# An antibody Fv against TfoX, substitution by substitution

The binder covers a surface of the DNA transformation protein TfoX from Verrucomicrobiota that combines strands, loops and a short stretch of helix. Several glutamates lie there, along with a neighbouring lysine and arginine and some hydrophobic side chains.

Target sequence: MPKPNEFVSHLLDLLRPLGDVRARAMFGGWGFYHAEKMFALVAFETFFVKADEASRTEFESLGLEPFTYEASGGKRAVMAYFTVPSDALESSPMLCDWARKGIEAAARAADGKRKAKPATRKPRHSRI

Starting antibody Fv: VH: EVQLVESGGGLVQPGGSLRLSCAASGFTFSNREMHWVRQAPGKGLEWVASILTYNGKTYYADSVKGRFTISADTSKNTAYLQMNSLRAEDTAVYYCARTGGYGALAYWGQGTLVTVSS VL: DIQMTQSPSSLSASVGDRVTITCRASQSIENYLAWYQQKPGKAPKLLIYSASSLRSGVPSRFSGSRSGTDFTLTISSLQPEDFATYYCQQGLLFPLTFGQGTKVEIK

Modelled complex:
């Protein structure tokens, strides 16, 4: 079980204006959900927000970093979840703005799945 | 501002030991990949060792397996490289580095020189 | 282990020249390819990650591309501060491996 219950509670408090934000424990951390879609996660006291091709540049231009972890065989994997600026972790308006980018990315991913792909491999996800 | 500062380099005889330190600041240390990369005089870059601070797994170049040990103390935000049974071919500047994404080494210290000589 | 074969080992060029450095991986590394610049007495500096993504603060004259296992670093118009040694590096699998370097010298 991840240790930073106080950190997750703090984030939930800051995210309250968005409505319908829930955190669920997952292996190695916490998943953050809005409208039943995961838009962010916490791993080891670090908050990461979902990005996609539409939003990725907004994160990268500020030097924000993707979540990277080791998969089997020593292969590194990258999930499309990025850190936020550190001052956002102390500001409800700022954190909500960054979280909204994740909510929008999660919504776009759900719409892409509805368009049904005949035989293509889905993007790699390591969900717990 | 991410900073990595190496220390502990010096002159040592073959068969000797040294411990290098990499003091880190400006990021959460417990969820990263930390690396040592060395460069012999006039030569290219050679990866030496890595530690995944989130699960404690370690990896070593074949040239150093059994002689070098990478470790981390997350309470001190510091990575270490214990170098035993040193050889002349271990002479190099040793850099500490941190991954930034896609296995790229986004942050580097300024290096510490290790000279192994009789 | 993944071998990174970098070419050329050195080149001479003039300010304003277009410079191209190539790197071939011995097997697929997807887009886990980084390019570094290193000046004498200094630590390497990350220029490009994910094969083609320019790191924040790096001049736009630098670009990277991928075709299968072949990767290219291009400097569109060489500047005096670009004279350095360049390295590619794969980051998909341990052991991490570097190309042997390309020294770019002023002509």
């Amino acid at each position: 079980m991840p240790k930073p219950n106080e950190f997750v509670s703090h984030l939930l408090d800051l995210l309250r204006p968005l409505g319908d934000v829930r955190a669920r424990a997952m292996f190695g951390g916490w998943g953050f959900y809005h409208a039943e879609k995961m838009f962010a996660l916490v791993a080891f006291e670090t908050f990461f927000v979902k990005a996609d091709e539409a939003s990725r540049t907004e994160f990268e231009s500020l030097g924000l970093e993707p979540f990277t972890y080791e998969a089997s065989g020593g292969k590194r994997a990258v999930m499309a979840y990025f850190t936020v600026p550190s001052d956002a972790l102390e500001s409800s308006p700022m954190l909500c703005d960054w979280a909204r980018k994740g909510i929008e990315a999660a919504a776009r991913a759900a719409d892409g799945k509805r368009k049904a792909k005949p035989a293509t491999r889905k993007p790699r996800h390591s969900r717990i | 501002e991410v900073q990595l500062v190496e220390s502990g380099g010096g002159l040592v005889q073959p068969g000797g030991s040294l411990r290098l330190s990499c003091a880190a600041s400006g990021f959460t240390f417990s969820n990263r990949e930390m690396h040592w990369v060395r460069q012999a005089p006039g030569k290219g870059l050679e990866w030496v060792a890595s530690i995944l601070t989130y699960n404690g797994k370690t990896y070593y170049a074949d040239s150093v397996k059994g002689r070098f040990t990478i470790s981390a103390d997350t309470s001190k935000n510091t990575a270490y490289l214990q170098m035993n049974s040193l050889r002349a071919e271990d002479t190099a500047v040793y850099y500490c580095a941190r991954t930034g994404g896609y296995g790229a080494l986004a942050y580097w210290g300024q290096g510490t020189l290790v000279t192994v000589s009789s | 282990d993944i071998q990174m074969t970098q070419s050329p080992s050195s080149l001479s060029a003039s300010v304003g020249d277009r410079v191209t450095i190539t790197c071939r991986a011995s097997q697929s590394i997807e887009n886990y390819l980084a390019w570094y610049q290193q000046k004498p007495g200094k630590a390497p500096k990350l220029l490009i990650y994910s094969a083609s993504s320019l790191r924040s603060g790096v001049p736009s004259r630098f670009s990277g591309s991928r075709s299968g296992t072949d990767f290219t670093l291009t400097i569109s118009s060489l500047q005096p501060e670009d004279f350095a040694t360049y390295y590619c590096q794969q980051g998909l699998l341990f052991p991490l491996t570097f190309g042997q370097g390309t020294k770019v010298e002023i002509k």

Binder residues carry the prefix H: for the heavy chain or L: for the light chain, and target residues have no prefix. Numbering runs sequentially along each chain rather than following an antibody scheme. All structures and binding effects here come from computed models of the complex, not from measurements. Each variant is built on the running best, initially the starting design, and compared with it.

## The loops around K75, R76 and E70

The first variant, L:L93S, replaces a CDR-L3 leucine that rests against K75. It is predicted to be neutral, so the starting design stays. Serine still touches K75, which suggests that this contact needs no large hydrophobic side chain. Elsewhere, some contacts form and others lapse, with no clear net effect.

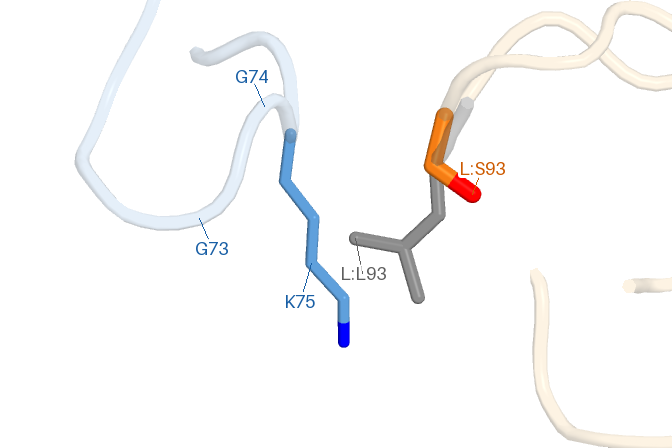
L:L93S beside G73, G74 and K75, with the old side chain in gray, the new one in orange and target residues in blue. The close-ups each come from a single predicted structure, whose polar contacts are dashed; only those that persist from model to model count as bonds in the text.

H:E33D + H:L52F shortens the CDR-H1 glutamate that packs against R76 and forms a salt bridge with it, and enlarges the CDR-H2 leucine lying against E70. The pair is predicted to be deleterious and is dropped. The binder can no longer be placed reliably on the target. Aspartate may fall short of R76, or phenylalanine may crowd E70, but the two effects cannot be separated.

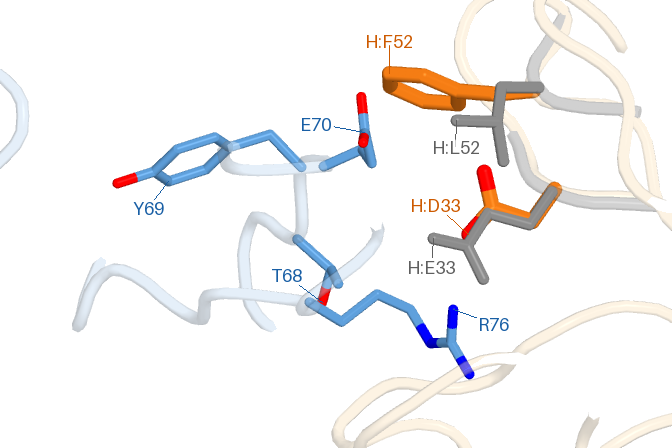
H:E33D + H:L52F laid onto the earlier design's pose, with T68, Y69, E70 and R76.

H:L52M changes only the leucine against E70. This too is predicted to be deleterious, and leucine stays. The binding arrangement is again uncertain, leaving no contacts to interpret. Methionine is hydrophobic and similar in volume, so leucine's compact, branched shape may be what suits the site.

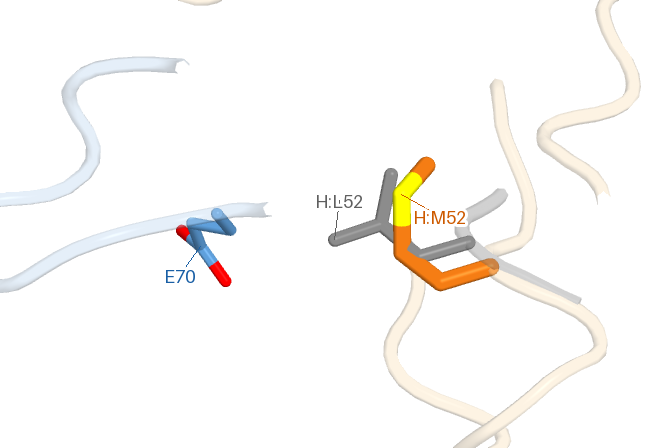
H:L52M next to E70.

In CDR-L1, L:Y32F removes the hydroxyl from a tyrosine that lies against R76 and hydrogen-bonds to its backbone. Predicted to be beneficial, this variant becomes the running best. Phenylalanine gives up the hydrogen bond but touches both R76 and V78, suggesting that a nonpolar ring suits the valine and the arginine's hydrocarbon stem. Elsewhere, H:R32 gains a salt bridge with E65, H:Y59 meets G74, and the H:Y102 backbone hydrogen-bonds to T68.

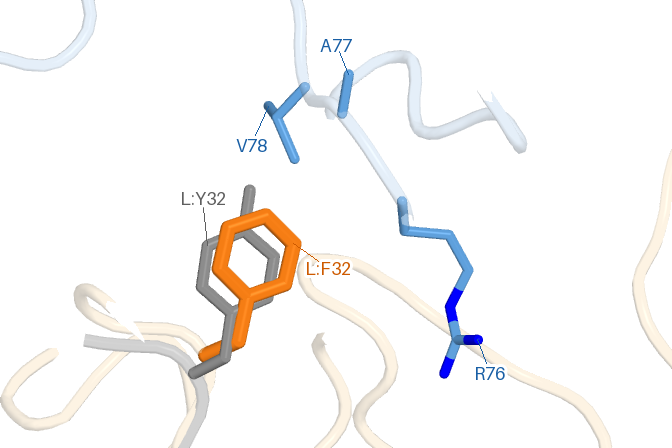
L:Y32F with R76, A77 and V78.

H:L52A trims the leucine against E70 to a methyl group. The substitution is predicted to be strongly deleterious and is not kept. No dependable model of the complex emerges. Alanine probably leaves a gap, and together with the methionine result this suggests that both bulk and shape matter here.

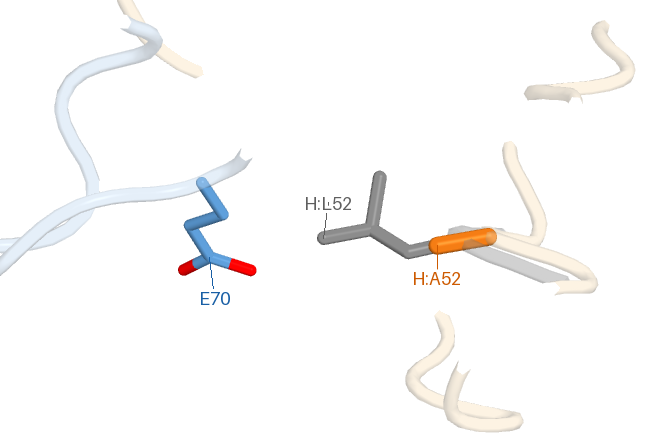
H:L52A next to E70.

## The stretch from E60 to P66 and its neighbours

H:G100M + L:S53T alters a CDR-H3 glycine that only grazes E65 and P66, and a CDR-L2 serine at the fringe of E60. The combination is predicted to be beneficial, and both substitutions join L:Y32F in the running best. Methionine now packs against E65, while threonine remains marginal to E60. The contact of H:Y59 with G74, the H:Y102 bond to T68 and the salt bridge from L:E30 to K75 are lost. Filling space beside E65 is a plausible source of the gain, although neither substitution is tested alone.

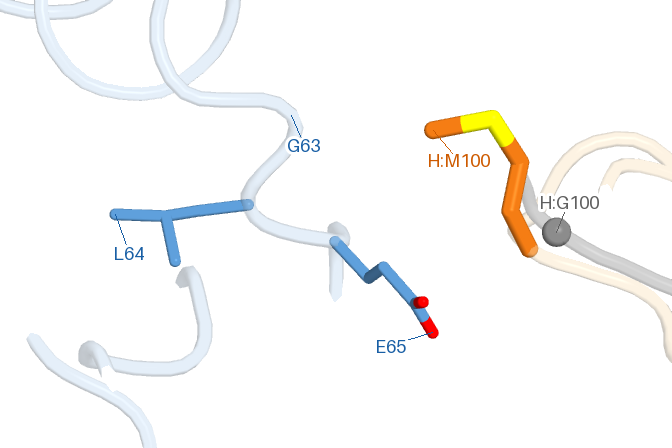
H:G100M beside G63, L64 and E65.

H:Y54F + H:Y107H replaces a CDR-H2 tyrosine resting on F44 and a CDR-H3 tyrosine that now scarcely reaches E65. Together they are predicted to be strongly deleterious, so both tyrosines remain. The binder's placement becomes uncertain, and the earlier contacts do not explain so large a loss or show which substitution causes it.

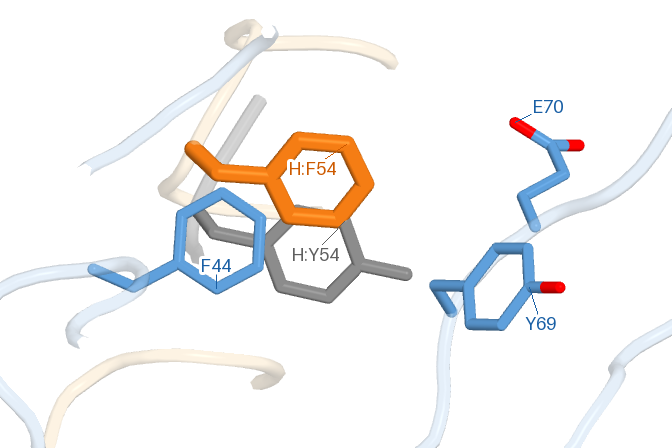
H:Y54F with F44, Y69 and E70.

In H:Y102N + L:L92G, the outgoing CDR-H3 tyrosine covers P66 and V78, while the CDR-L3 leucine touches K75 and shares a backbone hydrogen bond with R76. This variant is predicted to be deleterious and is set aside. Asparagine keeps V78 but loses P66, and glycine keeps the backbone bond but loses K75. Nearby, L:F94 shifts from R76 to G74. Reduced packing at either substituted position could account for the result.

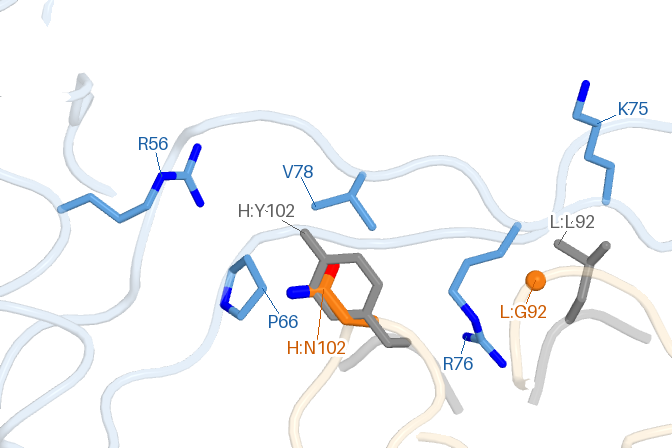
H:Y102N + L:L92G among R56, P66, K75, R76 and V78.

H:Y102R exchanges that same tyrosine over P66 and V78 for arginine. The effect is predicted to be strongly deleterious, leaving the running best unchanged. There is no trustworthy bound arrangement to inspect, but this and the asparagine variant are both consistent with a nonpolar patch that prefers an aromatic ring to a polar or charged side chain.

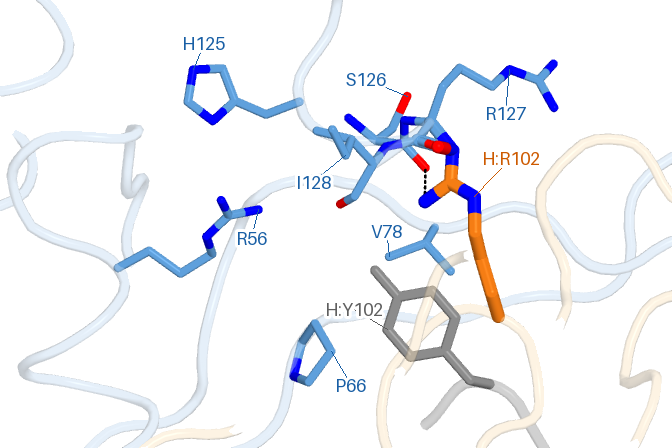
H:Y102R with R56, P66, V78 and the target's H125 to I128.

## The light chain around R76

L:L96D puts aspartate in place of a CDR-L3 leucine that only brushes R76. It is predicted to be strongly beneficial and is carried into the running best. Aspartate forms a salt bridge with R76, which also pairs with H:E33. The likely reason for the gain is that an arginine enclosed by binder loops is better served by another carboxylate than by a loosely fitting hydrocarbon. The contacts of H:Y59 with G74, H:Y102 with T68 and L:E30 with K75 also return.

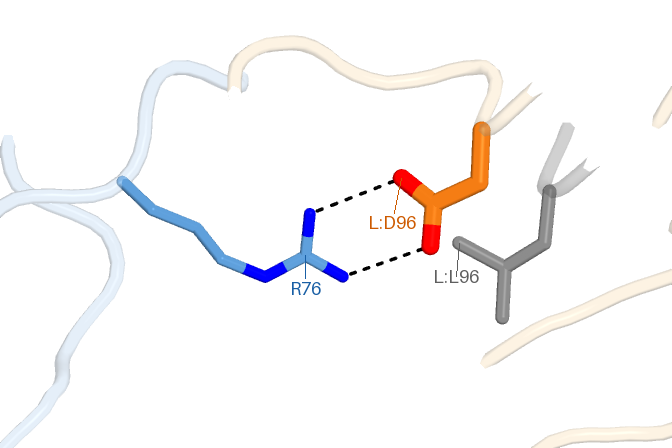
L:L96D next to R76.

L:F94L replaces a CDR-L3 phenylalanine that lies against G74 and R76 and bonds backbone to backbone with G74. The exchange is predicted to be neutral, and phenylalanine is retained. Leucine preserves all these contacts, so an aromatic ring appears unnecessary here.

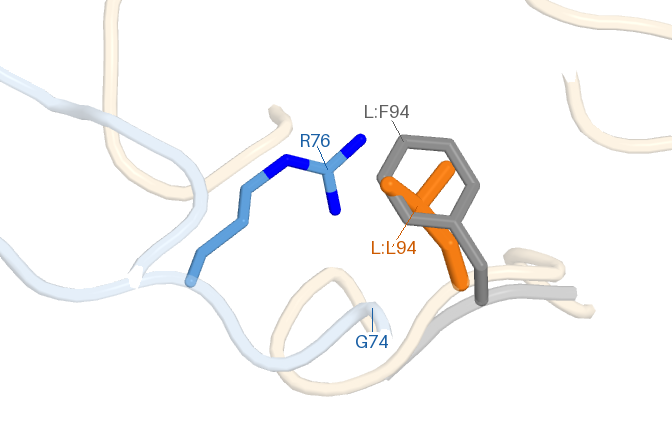
L:F94L with G74 and R76.

L:F32E introduces an acid where the phenylalanine ring covers R76 and V78. Predicted to be strongly deleterious, it is discarded. Glutamate finds no lasting contact with the target. The surrounding interface rearranges, gaining contacts with E70 while H:Y59 loses G74 and H:Y102 loses its bond to T68. Being near an arginine is evidently not enough to favor an acid: this position seems to need a broad packing surface.

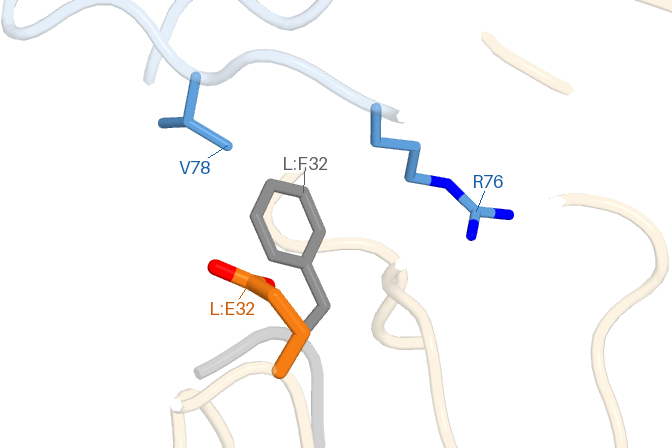
L:F32E with R76 and V78.

H:K57R + L:F32Y swaps the CDR-H2 lysine that forms a salt bridge with E70, and returns the hydroxyl to the ring over R76 and V78. The pair is predicted to be deleterious, and neither is adopted. Arginine keeps the salt bridge and tyrosine keeps both packing partners, so the contacts offer no explanation. The result agrees with the earlier preference for L:F32, though H:K57R may also contribute.

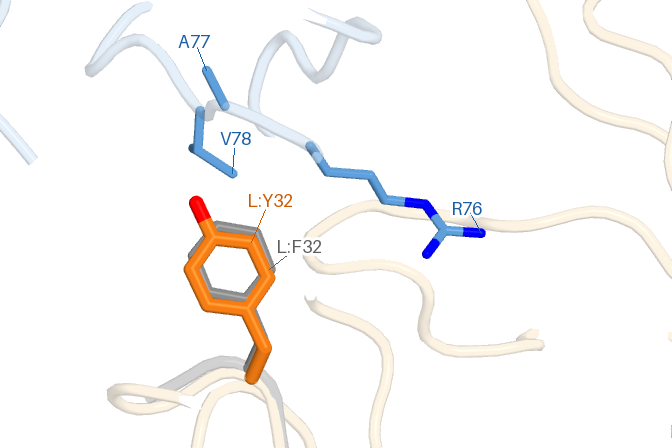
L:F32Y with R76, A77 and V78.

## CDR-H3 at E65 and the adjoining light-chain loops

H:M100L + L:D96L changes the methionine against E65 and reverts the aspartate paired with R76. This combination is predicted to be strongly deleterious, so the running best stands. H:L100 still packs against E65, but L:L96 hardly reaches R76, and the G74, T68 and K75 contacts that returned with aspartate disappear. Because this mirrors L:L96D alone, the missing salt bridge is the likeliest cause. The effect of H:M100L itself remains unknown.

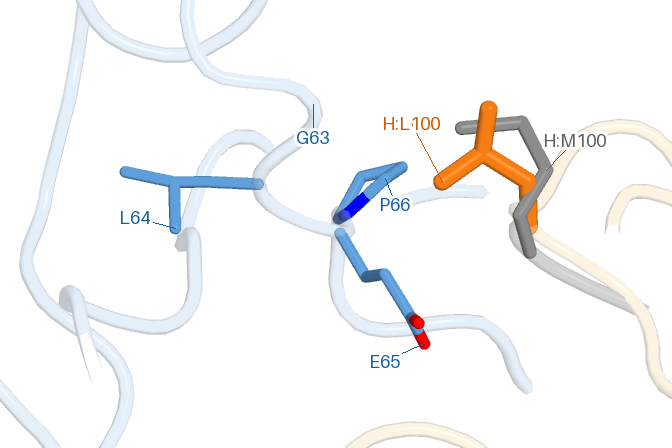
H:M100L beside G63, L64, E65 and P66.

H:R98F + L:S56W replaces a CDR-H3 arginine that forms a salt bridge with E65 and a CDR-L2 serine that hydrogen-bonds to the S61 backbone. The variant is predicted to be deleterious and is not retained. Phenylalanine makes no consistent target contact. Tryptophan keeps the hydrogen bond and spreads over S61, L62 and G63, while H:Y107 gains a hydrogen bond to E65. These additions may fail to repay the lost charge pair, but neither substitution is isolated.

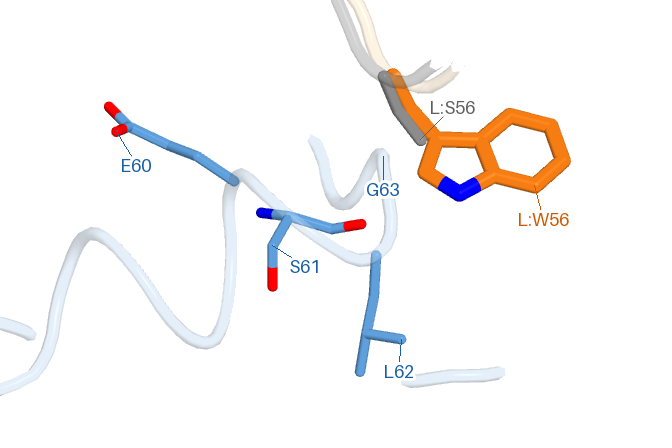
L:S56W with E60, S61, L62 and G63.

## The interface as a whole

The overall best design carries H:G100M + L:Y32F + L:S53T + L:L96D, a set predicted to be strongly beneficial relative to the start.

Its sequence: VH: EVQLVESGGGLVQPGGSLRLSCAASGFTFSNREMHWVRQAPGKGLEWVASILTYNGKTYYADSVKGRFTISADTSKNTAYLQMNSLRAEDTAVYYCARTMGYGALAYWGQGTLVTVSS VL: DIQMTQSPSSLSASVGDRVTITCRASQSIENFLAWYQQKPGKAPKLLIYSASTLRSGVPSRFSGSRSGTDFTLTISSLQPEDFATYYCQQGLLFPDTFGQGTKVEIK

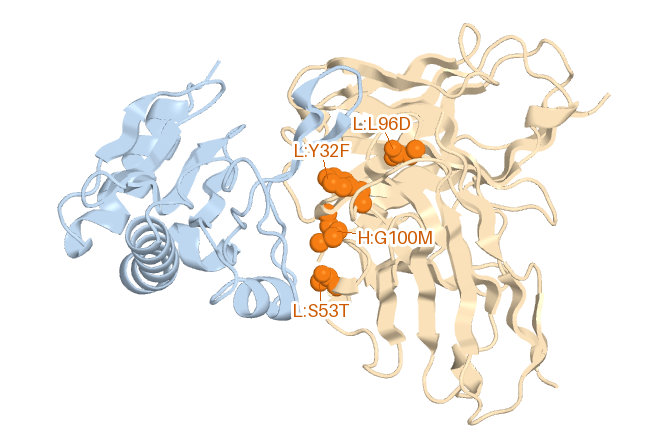
The whole final complex, with the target in pale blue, the binder in pale orange and the side chains that differ from the start as orange spheres.

The predictions most clearly favor a binder that surrounds R76 with complementary chemistry. L:D96 and H:E33 supply acids for its charge, L:F32 lays a nonpolar ring across R76 and V78, and the CDR-L3 backbone adds hydrogen bonds. On the heavy chain, the models prefer the branched H:L52 against E70 and the aromatic H:Y102 over P66 and V78.

Evidence from paired substitutions is less certain. It supports keeping the basic H:R98 and H:K57 opposite E65 and E70, H:M100 together with L:T53, and the original H:E33, H:Y54, H:Y107 and L:L92. There is some freedom at L:L93, which tolerates serine, and at L:F94, which tolerates leucine.

The predictions argue against shrinking or reshaping H:L52, putting an acid at L:F32 or an arginine at H:Y102, and removing the carboxylate of L:D96. They favor charge where it can reach a partner, and well-fitted hydrophobic or aromatic side chains where the target offers a surface to pack against.